Designing a minibinder against an anti-sigma factor antagonist

Our target is an anti-sigma factor antagonist from Streptomycetaceae: MAPLAVEVRRTPSNAAVCTLSGDLDIETLEPAREALDHLLAQRPPALVVDLGRVDFCDSSGLNLLLQTRMAAAEADLPFHLAALSGPVRHLLELTGAKAVFTIHDTVDAALPADR

We start from this 94-residue minibinder: SNVDLEFVGNYVGIIAAAVERIKTVEDIRLVFRMTLALLLYLAREMGERDYERRAKEIRDKFNAARDDEKEGILDELLDVAEELLPVVVRKVNQ

A model of the two together, with the target as the first chain:
């Protein structure tokens, strides 16, 4: 079993960045769900999920991202994906889900301008 | 059990969407891995040892097969998943 590491930080502008590393799948997803739910509850000015270190993502991982997008939209909270790894990009393209997300090449590109 | 049927339904819906868009063997491998993960998870949560055994046999067949054989083996796995889903629904509703 490949573990999932979840790292959370707040930027100087107080945006929330959640970095996922490893496999995001049916066996490993709960720490990510807990972190994202917690961050949504804090209502940061933006929530960014860094997917650059995700080695595999399955339907449960995609569903979590879709559910988080929906919850963010209901809260009027900007929600961004950043730095898609090859496996995540492949899943989003194959499922047709890429179009529903706001995606940036890097985490820095996803962050709100200081102005 | 702790199996959430809405979660399973969403997972299955994502697999179905991916199946409709398959074009390459890499697509087949991704769909196979997702389907296998769901099947093993459900079989283990429901105590369905026969389904778990069958899924592992199909996994081994898939890994050993030539690329031009893999789509048919994916179909075998999808068939097993379709058999297991009603069993899961029945057990969760008990």
């Amino acid at each position: 079993m490949a573990p999932l590491a979840v790292e959370v930080r707040r930027t100087p502008s107080n945006a929330a960045v959640c970095t996922l590393s490893g496999d995001l799948d049916i066996e490993t997803l709960e720490p990510a769900r807990e972190a994202l739910d917690h961050l949504l509850a804090q209502r940061p000015p933006a929530l960014v999920v860094d997917l650059g270190r995700v080695d595999f993502c399955d339907s449960s991982g995609l569903n979590l991202l879709l559910q988080t997008r929906m919850a963010a939209a209901e809260a009027d909270l900007p929600f961004h994906l950043a730095a898609l790894s090859g496996p995540v990009r492949h899943l989003l393209e194959l499922t047709g889900a890429k179009a529903v997300f706001t995606i940036h090449d890097t985490v820095d590109a996803a962050l709100p301008a200081d102005r | 059990s702790n199996v959430d049927l809405e979660f399973v339904g969403n997972y299955v819906g994502i697999i179905a969407a991916a199946v409709e868009r398959i074009k390459t063997v890499e697509d087949i491998r991704l769909v196979f891995r997702m389907t296998l993960a769901l099947l093993l998870y459900l079989a283990r949560e429901m105590g369905e040892r026969d389904y778990e055994r069958r899924a592992k046999e199909i996994r081994d067949k898939f890994n050993a097969a030539r690329d031009d054989e893999k789509e048919g083996i994916l179909d075998e796995l999808l068939d097993v998943a379709e058999e297991l889903l009603p069993v899961v629904v029945r057990k969760v509703n008990q």

Every structure here, and every gain, loss or tie in binding, is computed rather than measured.

We begin with A37K, on the binder's second helix, where alanine only grazes the target's I26 and D58. With this substitution, the binder is predicted to hold the target far more tightly. The lysine lies against the target's D25 and F56 and forms salt bridges with D25 and E27. Reaching this acidic patch probably explains the gain, though we cannot yet separate reach from charge. This variant becomes the template, the best design so far, on which we build.

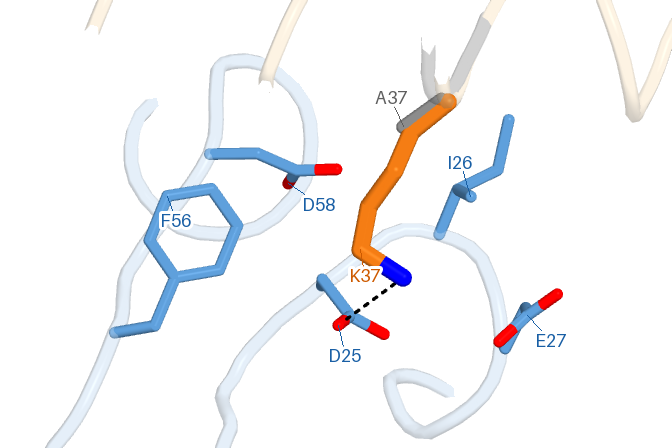
A37K, with the old side chain in gray, the new one in orange, and the target's D25, I26, E27, F56 and D58 in blue. Each close-up shows one of several predicted models, with close polar atoms joined by dashes; the discussion ignores those that don't recur across predictions.

The next step pairs Y11Q and V19I on the first helix. Y11 touches the target's I26, D58, S59 and S60, hydrogen bonding to D58 and the S59 backbone, while V19 has no lasting target contact. Should both be made, recognition is predicted to improve. Q11 hydrogen bonds to the target's S59 and the S60 backbone, and I19 still makes no steady contact. Elsewhere, binder N10 gains a hydrogen bond to target N63, and binder I15 meets S59. A slimmer polar residue may suit these serines, but neither substitution is tested alone. Both join the template.

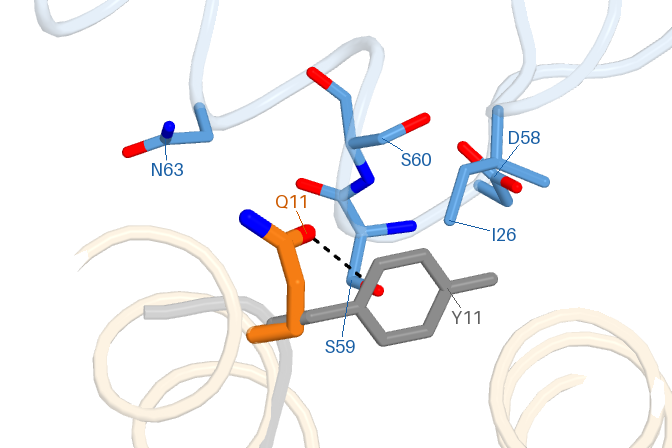
Y11Q beside the target's I26, D58, S59, S60 and N63.

Now take N10L, which replaces the asparagine that touches and hydrogen bonds to the target's N63. Set against the template, this variant is a weaker binder in the prediction. Leucine keeps the contact but cannot make the hydrogen bond, which is the likely cost. We keep N10.

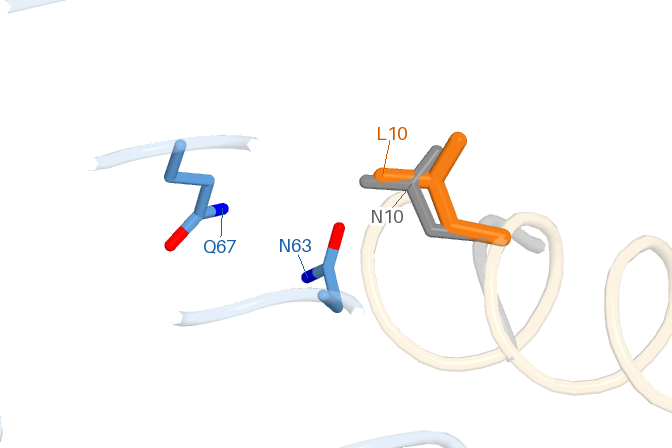
N10L near the target's N63 and Q67.

Farther along the first helix comes R21Y. The arginine lies across the target's L94, T95 and G96. The variant's predicted affinity sinks far below the template's. Tyrosine only brushes L94, so a rigid ring seems unable to follow the end of this target helix as the long, flexible arginine does. R21 stays.

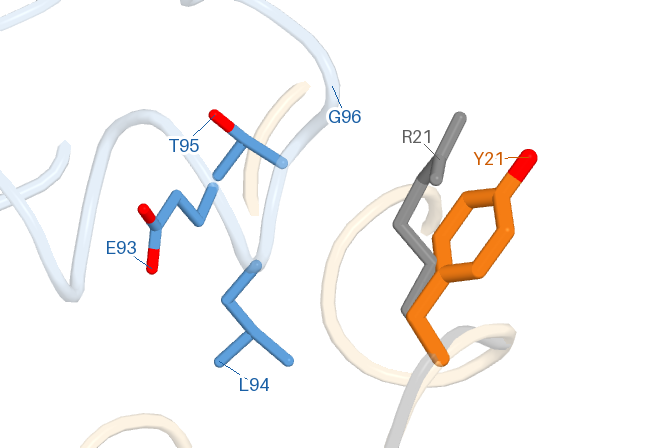
R21Y with the target's E93, L94, T95 and G96.

With I15F, we change a residue that rests against the target's S59. Modelled engagement of the target persists essentially unchanged. Phenylalanine also meets S59, while the binder's contacts around target S60 rearrange and binder A17 reaches target T95. The ring apparently fits without adding much, and we retain isoleucine.

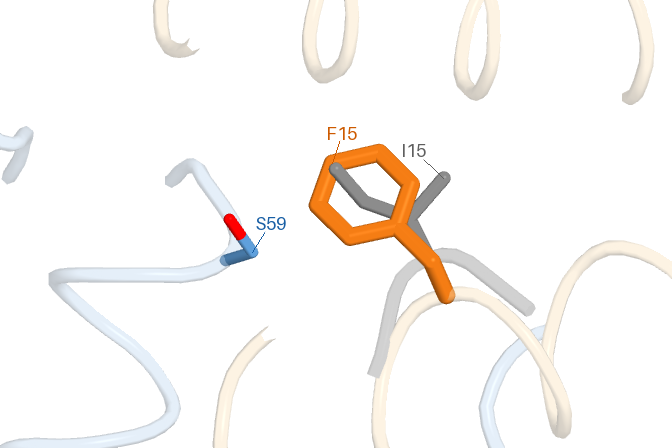
I15F next to the target's S59.

On the second helix we try D27V. The binder's aspartate hydrogen bonds to the target's H90 and touches L94. With valine here, the binder is predicted to hold the target far more loosely. Valine hardly reaches H90, and the whole binder shifts, with its N10 losing target N63 and its F7 and Q11 moving against target D58. The bond to H90 may help fix the binder's position. The template keeps D27.

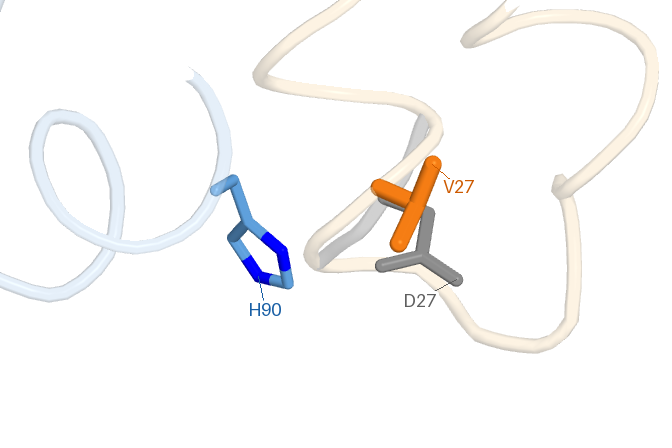
D27V and the target's H90, with the template superimposed on the variant's pose.

We return to the binder's N10, the hydrogen-bonding partner of target N63, for N10Q. Should this substitution be made, recognition is expected to continue much as before. Glutamine preserves both the contact and the hydrogen bond, although binder I15 loses touch with target S59. The amide seems to matter more than the exact length. We leave the template alone.

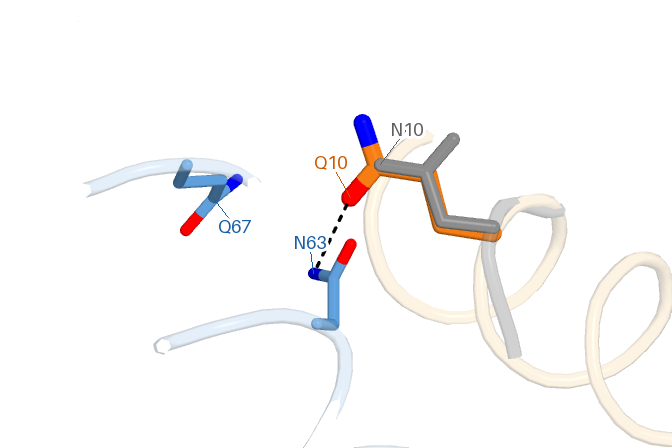
N10Q alongside the target's N63 and Q67.

Next is A18G, where the binder's alanine sits against the target's L94. Compared with the template, this variant is predicted to be a roughly equivalent binder. Glycine makes only faint contact with L94 and T95, while binder A17 picks up T95. The methyl group apparently contributes little, or its neighbor compensates. Alanine remains.

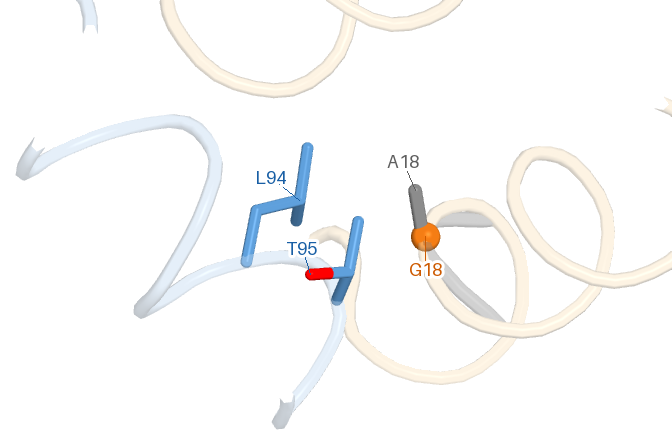
A18G facing the target's L94 and T95.

N10R puts a long, charged side chain in place of the asparagine bonded to the target's N63. The variant's computed affinity stays about level with the template's. Arginine also touches and hydrogen bonds to N63, and binder I15 again loses target S59. Taken with leucine and glutamine, this suggests that the position needs a hydrogen bond and is relaxed about what supplies it. We stay with N10.

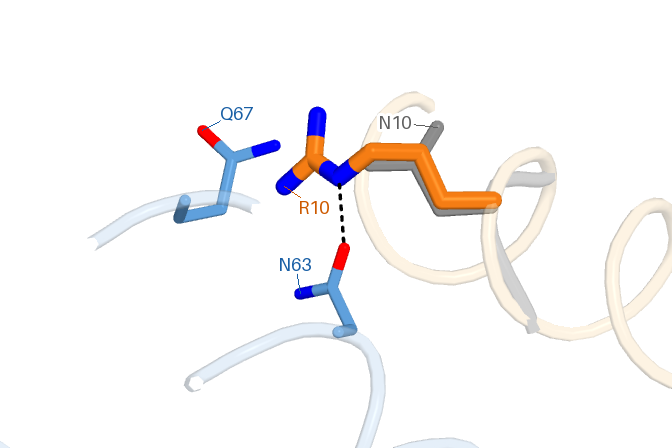
N10R with the target's N63 and Q67.

In A18I, the alanine against the target's L94 becomes a larger, branched residue. Predicted engagement wanes sharply. The variant cannot be placed reliably on the target, so we have no new contacts to read. Since glycine is tolerated, crowding is the likely explanation. We keep A18.

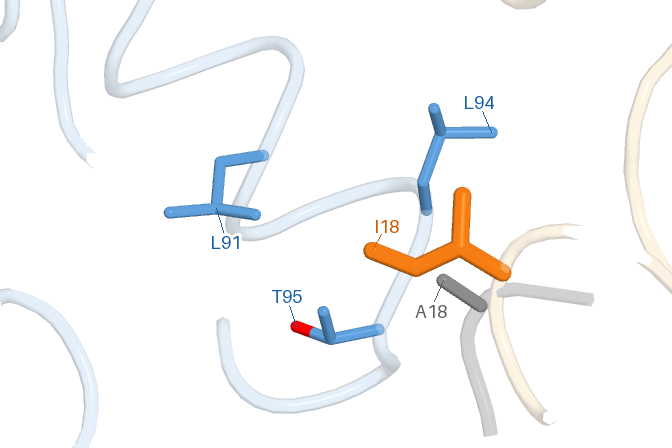
A18I with the target's L91, L94 and T95.

Now consider K37N. In the current template, the lysine lies against the target's D25 and forms a salt bridge with it. With asparagine, the binder is predicted to hold the target about as tightly. The salt bridge goes, and a hydrogen bond to target D58 appears. So positive charge seems dispensable when the side chain finds another partner in this patch. Lysine stays in the template.

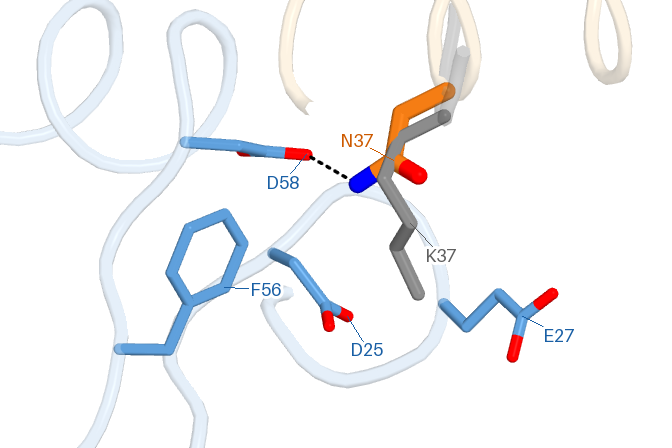
K37N among the target's D25, E27, F56 and D58.

D27W brings a large ring to the site where aspartate bonds to the target's H90 and touches L94. Should it be made, recognition is predicted to deteriorate greatly. Tryptophan contacts both residues but lacks the hydrogen bond, and the binder shifts as it does with valine, again parting its N10 from target N63. Bulk apparently cannot replace that polar link, and we retain D27.

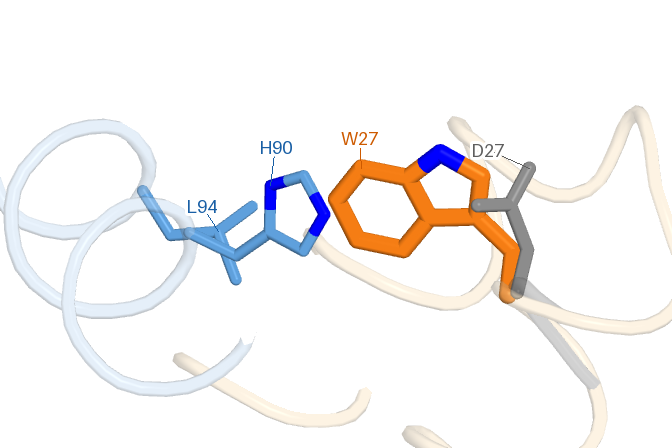
D27W by the target's H90 and L94, with the template overlaid on the variant's pose.

The following step combines R33S and K37L. The binder's R33 forms a salt bridge with target D23 and touches F56, while its K37 pairs with target D25. Against the template, the double variant is computed to be about an equal binder. S33 still touches the target's F56, L37 rests against F56 and D58, and binder I15 loses target S59. Both salt bridges disappear, perhaps offset by leucine's nonpolar contact, though we cannot separate the two effects. Neither substitution is carried forward.

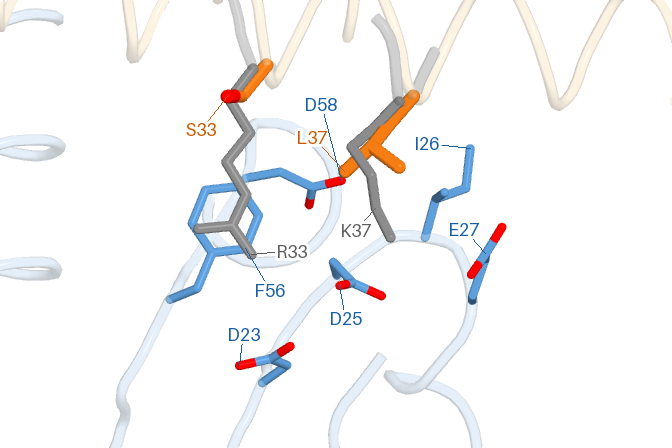
R33S and K37L with the target's D23, D25, I26, E27, F56 and D58.

Near the start of the first helix we make F7E, replacing a ring that lies against the target's I26 and S60. The variant's predicted affinity rises above the template's. Glutamate forms a salt bridge with the target's R33, while the binder's own R33 loses its bridge to target D23. The new charge pair is probably worth more than the contacts given up. E7 enters the template.

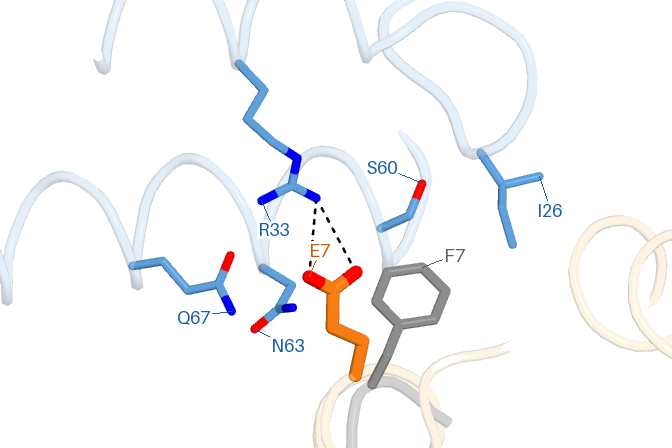
F7E amid the target's I26, R33, S60, N63 and Q67.

With D27H, we again replace the aspartate that bonds to the target's H90 and touches L94. Modelled engagement falls steeply. Histidine keeps L94 but makes no bond to H90, and binder L30 loses its contact with H90 too. Polarity alone seems insufficient, since valine, tryptophan and histidine all forfeit the same hydrogen bond. D27 remains.

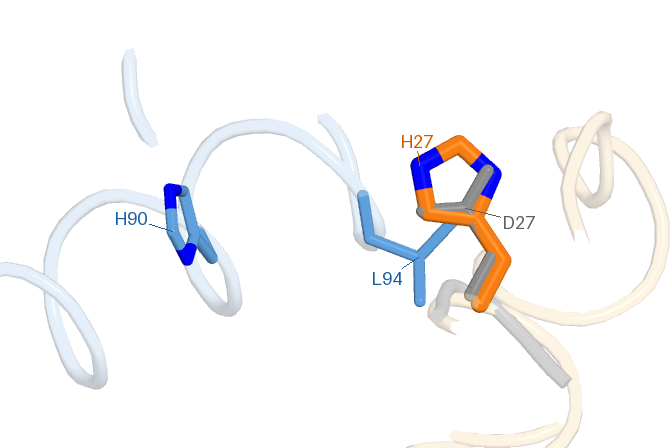
D27H beside the target's H90 and L94.

A18Y places an aromatic side chain where alanine meets the target's L94. This binder is predicted to hold the target much more loosely. As with isoleucine, no trustworthy arrangement of the complex emerges, which supports the inference that there is room only for a small residue. The template is unchanged.

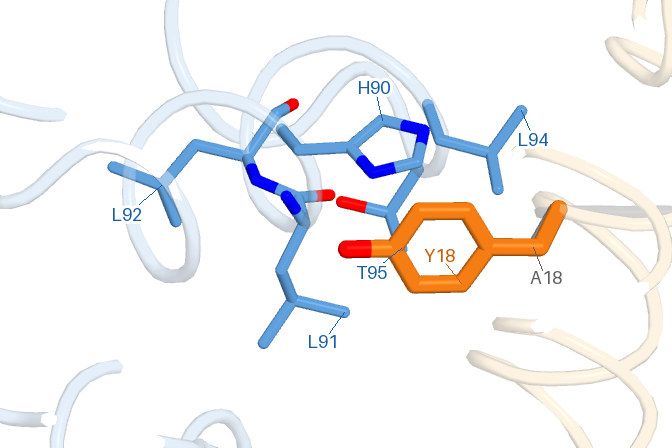
A18Y with the target's H90, L91, L92, L94 and T95, the variant laid onto the template's pose.

Next we take E7P together with L30I. The binder's E7 pairs with target R33, and its L30 nestles against target H90, L91 and L94. Should both be made, recognition is expected to worsen greatly. Proline loses the salt bridge and only skims target N63, while isoleucine keeps H90 and L94 but loses L91. New contacts from binder I14 to target T95 and binder E26 to target H90 do not appear to compensate. Either loss could be responsible, as could proline's strain on the helix. We adopt neither substitution.

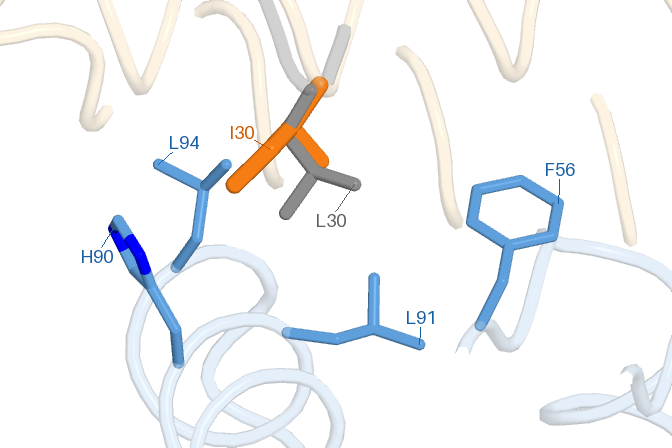
L30I with the target's F56, H90, L91 and L94.

We then pair E7D with Y41F. E7 bridges to the target's R33, and Y41, on the second helix, touches the target's I26. Set against the template, this variant is predicted to bind about equally well. Aspartate keeps the salt bridge and adds hydrogen bonds to target N63 and Q67, while phenylalanine keeps I26. Preserving the acid and the ring plausibly preserves what matters, and the added bonds bring no evident net gain. The template stands.

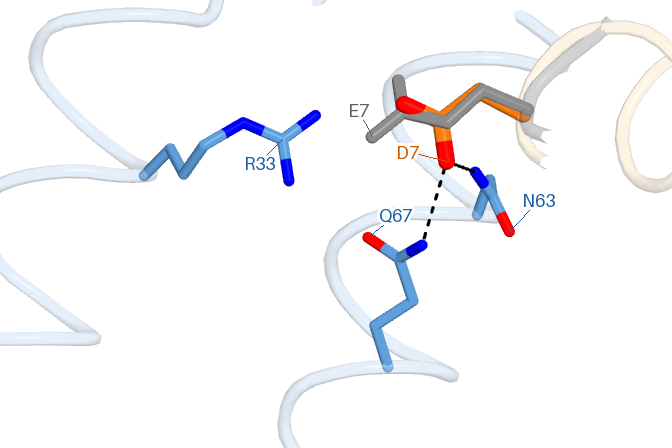
E7D near the target's R33, N63 and Q67.

The best design overall therefore carries F7E, Y11Q, V19I and A37K. It has a confidently modelled interface and is predicted to bind far better than the starting design. Its sequence is: SNVDLEEVGNQVGIIAAAIERIKTVEDIRLVFRMTLKLLLYLAREMGERDYERRAKEIRDKFNAARDDEKEGILDELLDVAEELLPVVVRKVNQ

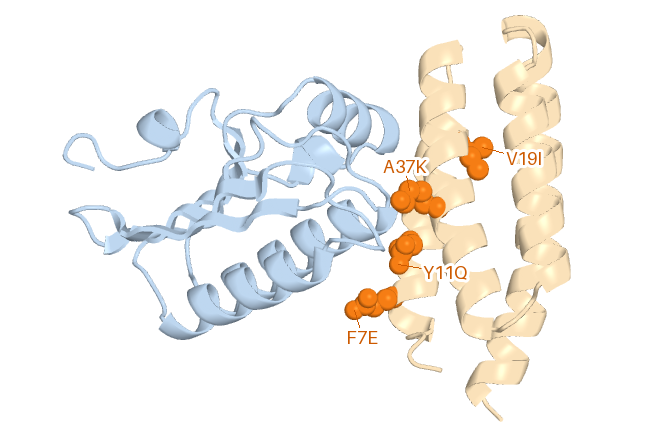
The final complex, with the target in pale blue, the binder in pale orange, and side chains that differ from the start as orange spheres.

So what does this target want? Along the binder's first helix, the predictions favor an acid at position 7 for the target's R33, a hydrogen-bonding side chain at 10 for N63, a small residue at 18 against L94, and arginine at 21, which in the final model bonds to the backbone of E93 and L94. Glutamine at 11 appears to suit the target's S59 and S60, though its benefit is seen only together with V19I.

On the second helix, they favor aspartate at 27 for the target's H90, and a side chain at 37 that reaches the patch around D25, F56 and D58. Lysine does this, as does asparagine, or leucine when paired with R33S. The binder's I14, L30 and M34 supply nonpolar contact with the target's L62, L91 and their neighbors, and its R44 pairs with target E27, but none of these is tested alone.

The predictions argue against bulk at binder position 18, leucine at 10, tyrosine at 21, the combination of E7P and L30I, and, at 27, any replacement that gives up the hydrogen bond to the target's H90.